Designing a nanobody against a bacterial DUF4440 protein

A methionine on a helix near the C terminus sits amid a largely hydrophobic site on the target, a bacterial DUF4440 domain-containing protein. The binder was a nanobody, numbered here sequentially along its chain. All structures and binding effects described below were computed, and none was measured.

Target sequence: MANAAELHRQMLDAVLDRDFDKLRDLCHADYVYAGGDGVEQKGADAGVAVAETYSTAFPDLSFEIRSQYEFDGDVSVLELTARGTHEAELEGIPPTGRRVEVVVCNIIEIQDGKIYREREYFDGLSLMQQLGVIEG

Starting nanobody: QVQLVESGGGLVQAGGSLRLSCGASGTTSGIVAMGWYRQASGKQRELVASIYTFAGAIYADSVKGRFTISRDNAKNTVYLQMNSLKPEDTAVYYCKAERFEDDDTEDYWGQGTQVTVSS

The predicted pose of the binder on its target:
Amino acid sequence: MANAAELHRQMLDAVLDRDFDKLRDLCHADYVYAGGDGVEQKGADAGVAVAETYSTAFPDLSFEIRSQYEFDGDVSVLELTARGTHEAELEGIPPTGRRVEVVVCNIIEIQDGKIYREREYFDGLSLMQQLGVIEG
Amino acid sequence: QVQLVESGGGLVQAGGSLRLSCGASGTTSGIVAMGWYRQASGKQRELVASIYTFAGAIYADSVKGRFTISRDNAKNTVYLQMNSLKPEDTAVYYCKAERFEDDDTEDYWGQGTQVTVSS
């Protein structure tokens, strides 16, 4: 049985590959995603929608893993640097052509060998400044 | 051009609640923030609450815990739920939108809606 660290790495790879069928397969039937606003979104399609939005907005998206922590095989925490060039609409922001570099904390919890819960945090002000929407 | 239309103002007794609504129309692509400001008679316009793409919501200290801002992204609409209203909340409430395009941000304002809280 794959532990949380392995499943977390598979999730990142699926995002970069735009393999949304794989993403859905990794998700528990009761999967929940929450971003920085803390609003929970139920269902694997919510997670896929987030992945599709960012991989479309940043076609050259890449992840550099800074740290990974695993607890009892059931929880993985990834600290990573996400990089990309803003080439399509992102949350109402028209493409800017600017390159971004954002440190992200992503947390997954596993149940029954599937990703049951995902939470993701990053500095939204820094992202807005790098995109040129807010002066830094 | 962005046009903002507020609704939901009115007269309410102290301790009561109101929900303000503001819809954006026109060239709404690029709206990165929406929020509420208020202006009491004889005072400067002040921030009440604002909600930003990626950066969440901010509130004036005087309304924290009583007011909640929320946004319906699909409808370009922002709401202000105002609970536990006090006479000092009496003001004209203005909707604001900040629109980003071509490395610049422009502010747009609604016409305002009166909120009157009687004691």

In the starting model, the nanobody's Val32 (CDR1), Thr53 and Phe54 (CDR2) gathered around that methionine, the target's Met128. CDR1 also met the target loop containing Gly92, while CDR3 reached the target's Gly132 and Val133. Each new design was made from, and compared with, the best so far, called the working design.

1. The G30L design was predicted to be a much weaker binder than the starting nanobody. Gly30 in CDR1 had formed a backbone-to-backbone hydrogen bond with the target's Gly92, and with leucine there the complex could not be modelled reliably. Such a bond draws two main chains close together, which may have left no room for a bulky side chain.

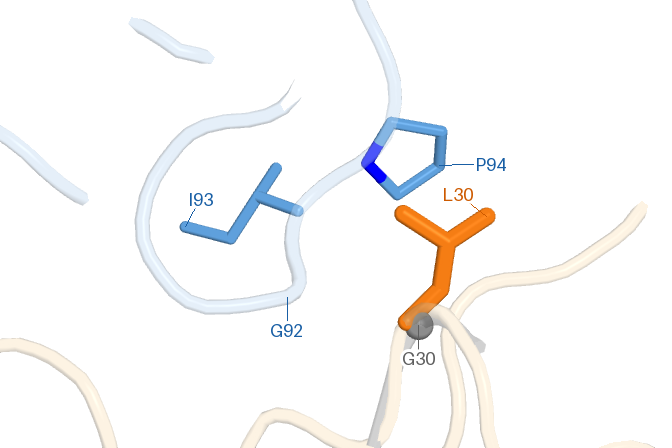
G30L, laid onto the earlier design's pose, with the old residue in gray, the new side chain in orange and the target's Gly92, Ile93 and Pro94 in blue. These views use one predicted model apiece and draw its polar contacts as dashes; the text goes by what most predictions agree on, which may be fewer bonds.

2. With F54N and F100L together, the computed binding was far looser. The nanobody's Phe54 had lain against the target's Leu90, Glu91, Ile93, Phe122, Gly124, Leu127 and Met128, and its Phe100, in CDR3, against Gly132 and Val133. The mutant had no dependable placement. A small polar amide seems a poor match for so greasy a patch, but the two mutations could not be judged separately.

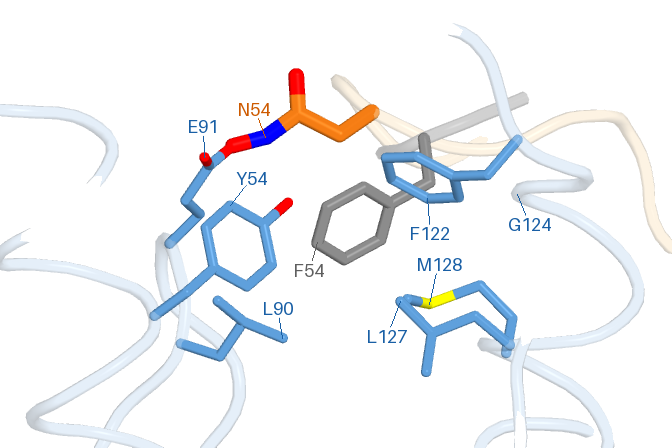
F54N with the target's Tyr54, Leu90, Glu91, Phe122, Gly124, Leu127 and Met128.

3. Predicted binding after F100I was much worse than that of the working design. The contacts of Phe100 with the target's Gly132 and Val133 gave way to an uncertain pose. Isoleucine is hydrophobic too, but it branches next to the backbone and has no flat face, so shape probably mattered here.

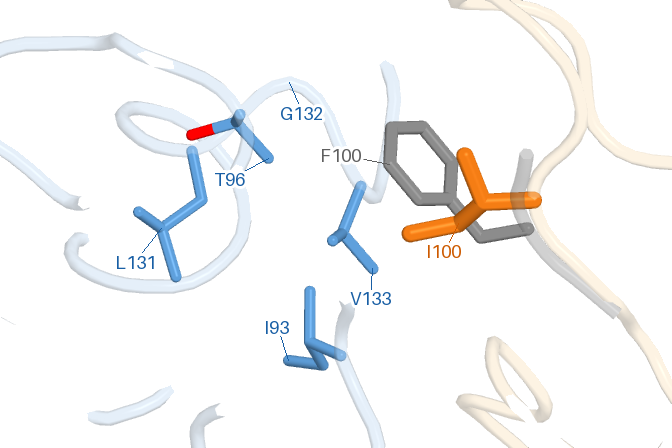
F100I with the target's Ile93, Thr96, Leu131, Gly132 and Val133.

4. Combining F54I with F100L gave a far weaker predicted binder. Isoleucine kept position 54 nonpolar, yet the rings that had covered the target's Met128 patch and Val133 were both gone, and no trustworthy complex emerged. Because F100L was again present, the effect of replacing Phe54 remained unknown.

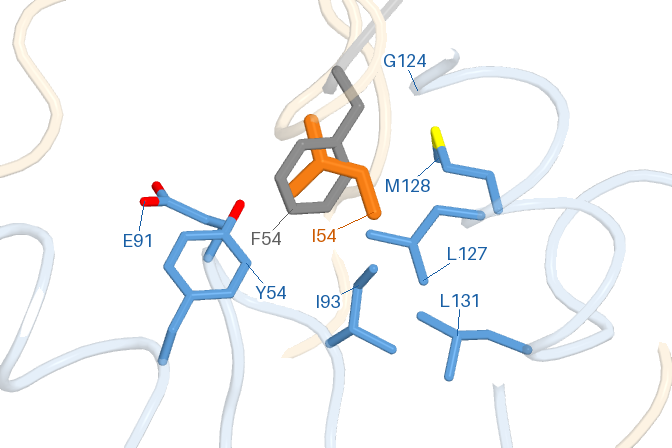
F54I with the target's Tyr54, Glu91, Ile93, Gly124, Leu127, Met128 and Leu131.

5. For F100M, the calculation pointed to looser binding, though the drop was smaller than with isoleucine. The pose was again too uncertain to assign contacts. Flexible, unbranched methionine may have imitated the ring's fit against the target's Gly132 and Val133 a little better, without replacing it.

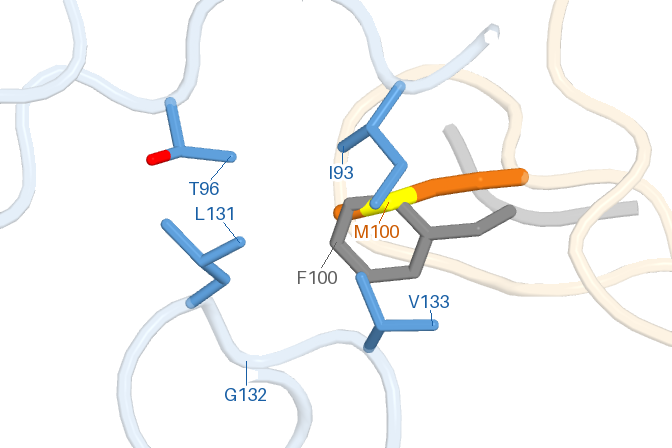
F100M with the target's Ile93, Thr96, Leu131, Gly132 and Val133.

6. Modelled binding after T105N was on par with that of the working design. Thr105 in CDR3 had hydrogen-bonded to the backbone of the target's Val133, and asparagine did the same. Either small polar residue apparently served. With nothing gained, threonine was retained.

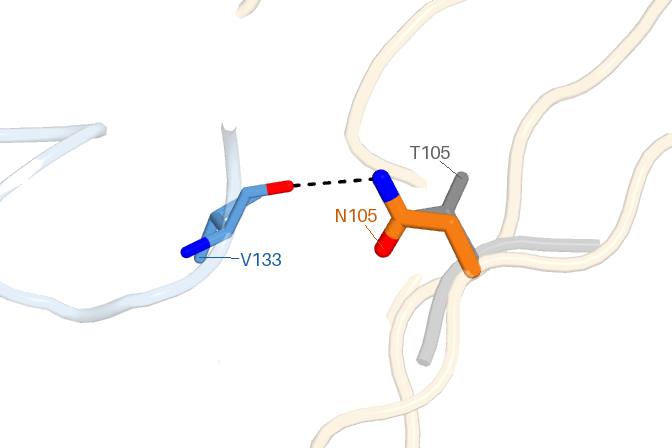
T105N with the target's Val133.

7. The G30S design was expected to bind more weakly. In place of the backbone pairing between Gly30 and the target's Gly92 came a complex of doubtful geometry. Serine did less damage than leucine, as crowding would suggest, but even its short side chain seemed unwelcome.

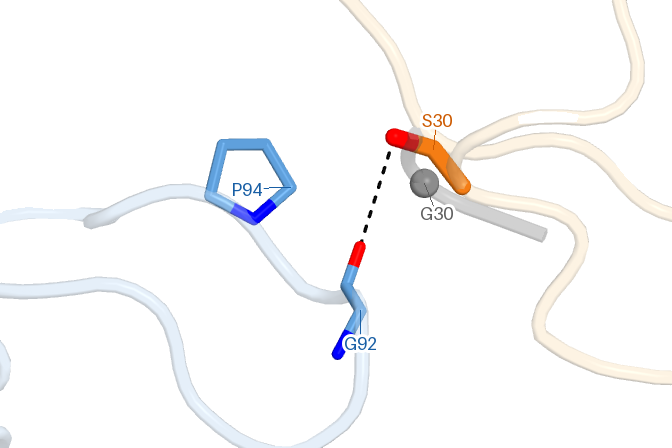
G30S with the target's Gly92 and Pro94.

8. G30A likewise loosened the predicted binding, and the hydrogen bond to the target's Gly92 could no longer be established with confidence. Alanine adds only a methyl group. Position 30 therefore seemed to need either the space glycine leaves or a backbone conformation that only glycine adopts easily.

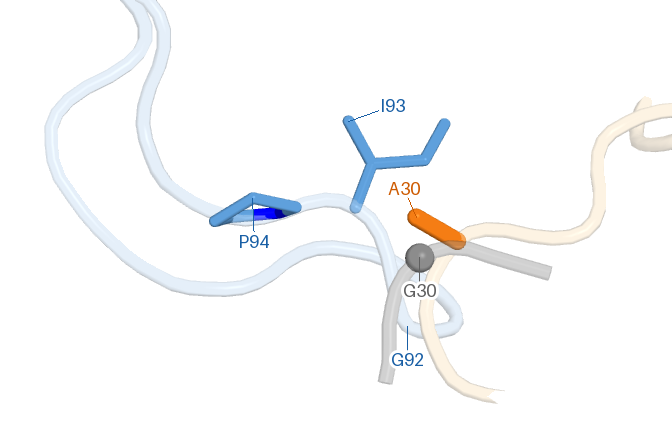
G30A with the target's Gly92, Ile93 and Pro94.

9. Computed binding after F100L alone was far worse. Without the ring against the target's Gly132 and Val133, the nanobody had no reliable placement. This mutation was thus sufficient for a large loss, so designs 2 and 4 could not be read as evidence that Phe54 was essential.

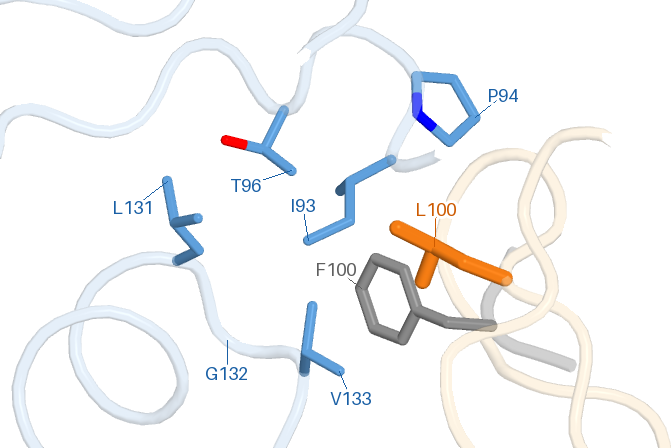
F100L with the target's Ile93, Pro94, Thr96, Leu131, Gly132 and Val133.

10. The design carrying S29F and A57P was a stronger predicted binder and became the working design. Ser29 in CDR1 had only grazed the target's Gly92, whereas Phe29 rested against Glu89, Gly92 and Pro94. Position 57 in CDR2 made no consistent contact as either residue. The wider coverage of the target loop is a plausible explanation, but proline may also have stiffened CDR2, and neither mutation was tested alone.

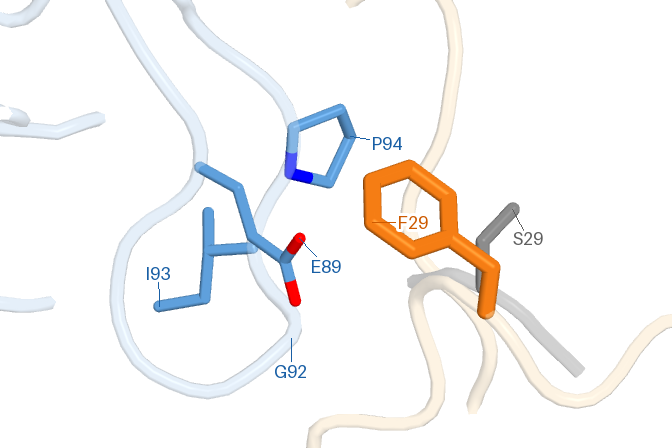
S29F with the target's Glu89, Gly92, Ile93 and Pro94.

11. When F100I was made in this new background, the predicted binding was far looser. Phe100 had now been touching the target's Ile93, Pro94 and Thr96 as well as Gly132 and Val133, bridging two loops. Isoleucine again left the pose unresolved, so the gain from design 10 evidently did not make the ring dispensable.

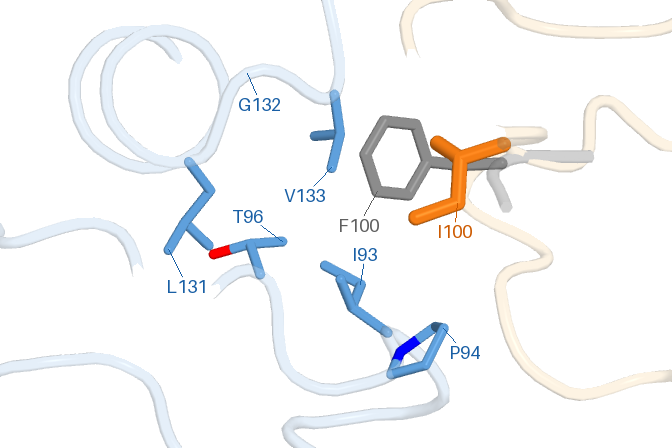
F100I with the target's Ile93, Pro94, Thr96, Leu131, Gly132 and Val133.

12. Modelled binding after V32I and Y52A was much worse. The nanobody's Val32 had nestled against the target's Ile93 and Val133, and its Tyr52, in CDR2, against Ile134. No convincing complex was found for the mutant. The larger isoleucine may have crowded a snug spot, alanine may have left Ile134 uncovered, or both.

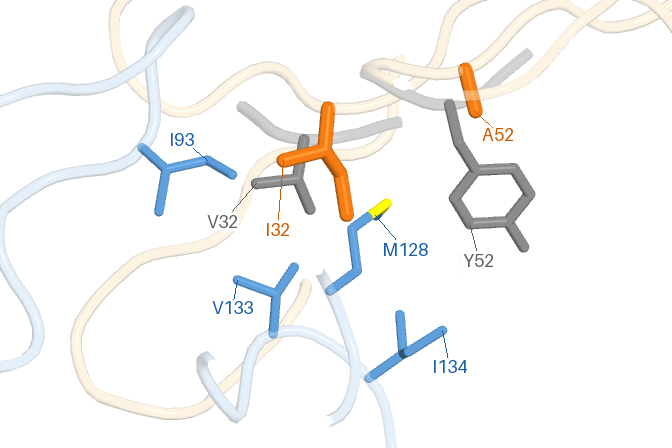
V32I and Y52A with the target's Ile93, Met128, Val133 and Ile134.

13. I58F made the nanobody a stronger binder in the calculation and was carried forward. Neither isoleucine nor phenylalanine at this CDR2 position held any lasting contact with the target, so the contacts did not explain the gain.

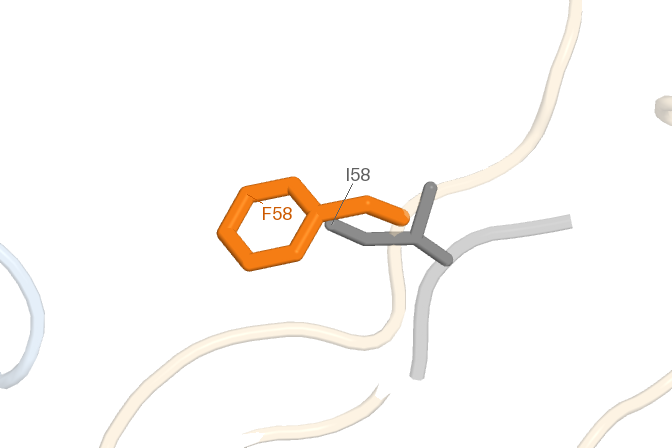
I58F, with no target residue near enough to be drawn.

14. With D103Y, binding was predicted to loosen. Asp103 in CDR3 had formed a salt bridge with the target's Arg98. Tyrosine instead lay against the target's Thr96 and hydrogen-bonded to its backbone, while the nanobody's Phe100 lost touch with Gly132. The new contacts apparently did not repay the loss of the charge pair and the disturbance nearby, and aspartate stayed.

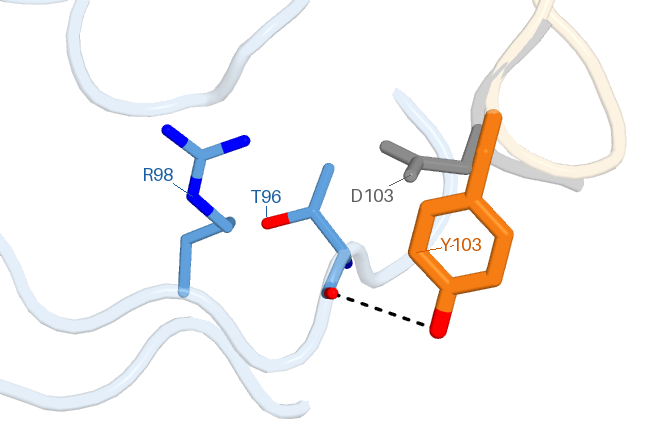
D103Y with the target's Thr96 and Arg98.

15. Predicted binding after F100Y was better, and this became the working design. Tyrosine kept the ring's contacts with the target's Pro94, Thr96 and Val133, though not Gly132. Elsewhere, the nanobody's Val32 regained contact with Ile93 and Met128, and its Thr105 recovered the hydrogen bond to the Val133 backbone. The added hydroxyl showed no hydrogen bond to the target, so the benefit may have come from better seating of the whole interface.

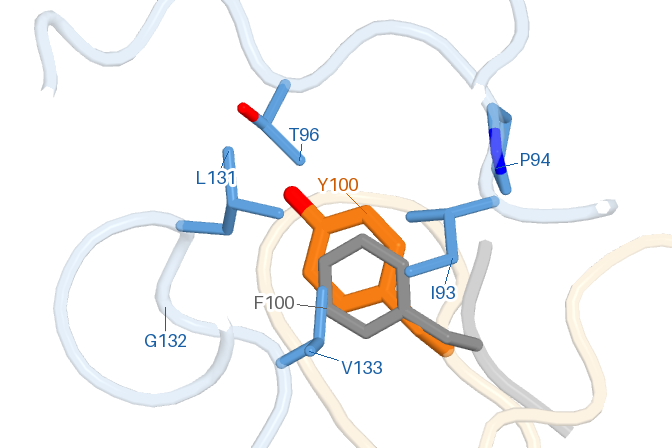
F100Y with the target's Ile93, Pro94, Thr96, Leu131, Gly132 and Val133.

16. The design combining F29G and Y100L was a far weaker predicted binder. Gly29 gave up the contacts with the target's Glu89, Gly92 and Pro94, and Leu100 reached only Pro94, losing Thr96 and Val133. The hydrogen bonds from the nanobody's Gly30 and Thr105 disappeared too, as did the contact of Val32 with Met128. Losing both rings seemed to unsettle the wider interface, although leucine at position 100 had already been costly alone and the share due to F29G was unknown.

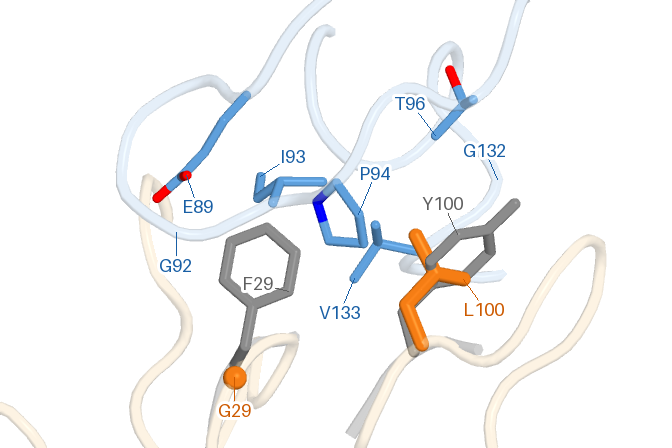
Y100L and F29G with the target's Glu89, Gly92, Ile93, Pro94, Thr96, Gly132 and Val133.

The best design overall was design 15, which carried S29F, A57P, I58F and F100Y. It was predicted to bind far better than the starting nanobody, and its interface was modelled with moderate confidence.

Final nanobody: QVQLVESGGGLVQAGGSLRLSCGASGTTFGIVAMGWYRQASGKQRELVASIYTFAGPFYADSVKGRFTISRDNAKNTVYLQMNSLKPEDTAVYYCKAERYEDDDTEDYWGQGTQVTVSS

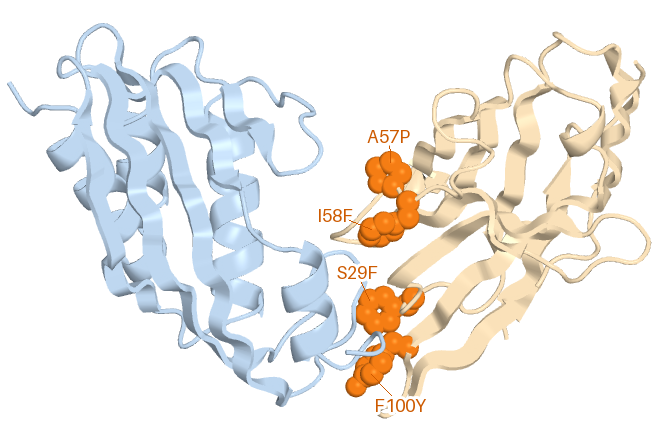
The whole final complex, with the target in pale blue, the nanobody in pale orange and the side chains that differ from the start as orange spheres.

For this target, the predictions favored a binder that covers the hydrophobic surface around Ile93, Met128 and Val133 and hydrogen-bonds to the exposed backbone beside it. The clearest preferences were an aromatic ring at nanobody position 100, with tyrosine ahead of phenylalanine, and glycine at position 30, paired with the target's Gly92. Position 105 accepted either threonine or asparagine as a partner for the Val133 backbone, and aspartate was preferred to tyrosine at position 103, near the target's Arg98.

In the final model, the nanobody's Val32, Tyr52, Thr53 and Phe54 surrounded the target's Met128, its Ala55 touched Leu125, and its Phe29 lay over the loop at Pro94. These contacts suggest keeping nonpolar or aromatic surface there, although none of those positions was mutated alone. Pro57 and Phe58 belonged to the favored design without a consistent target contact. The predictions argued against any of the side chains tried at position 30, aliphatic residues or methionine at position 100, and the pairing of V32I with Y52A.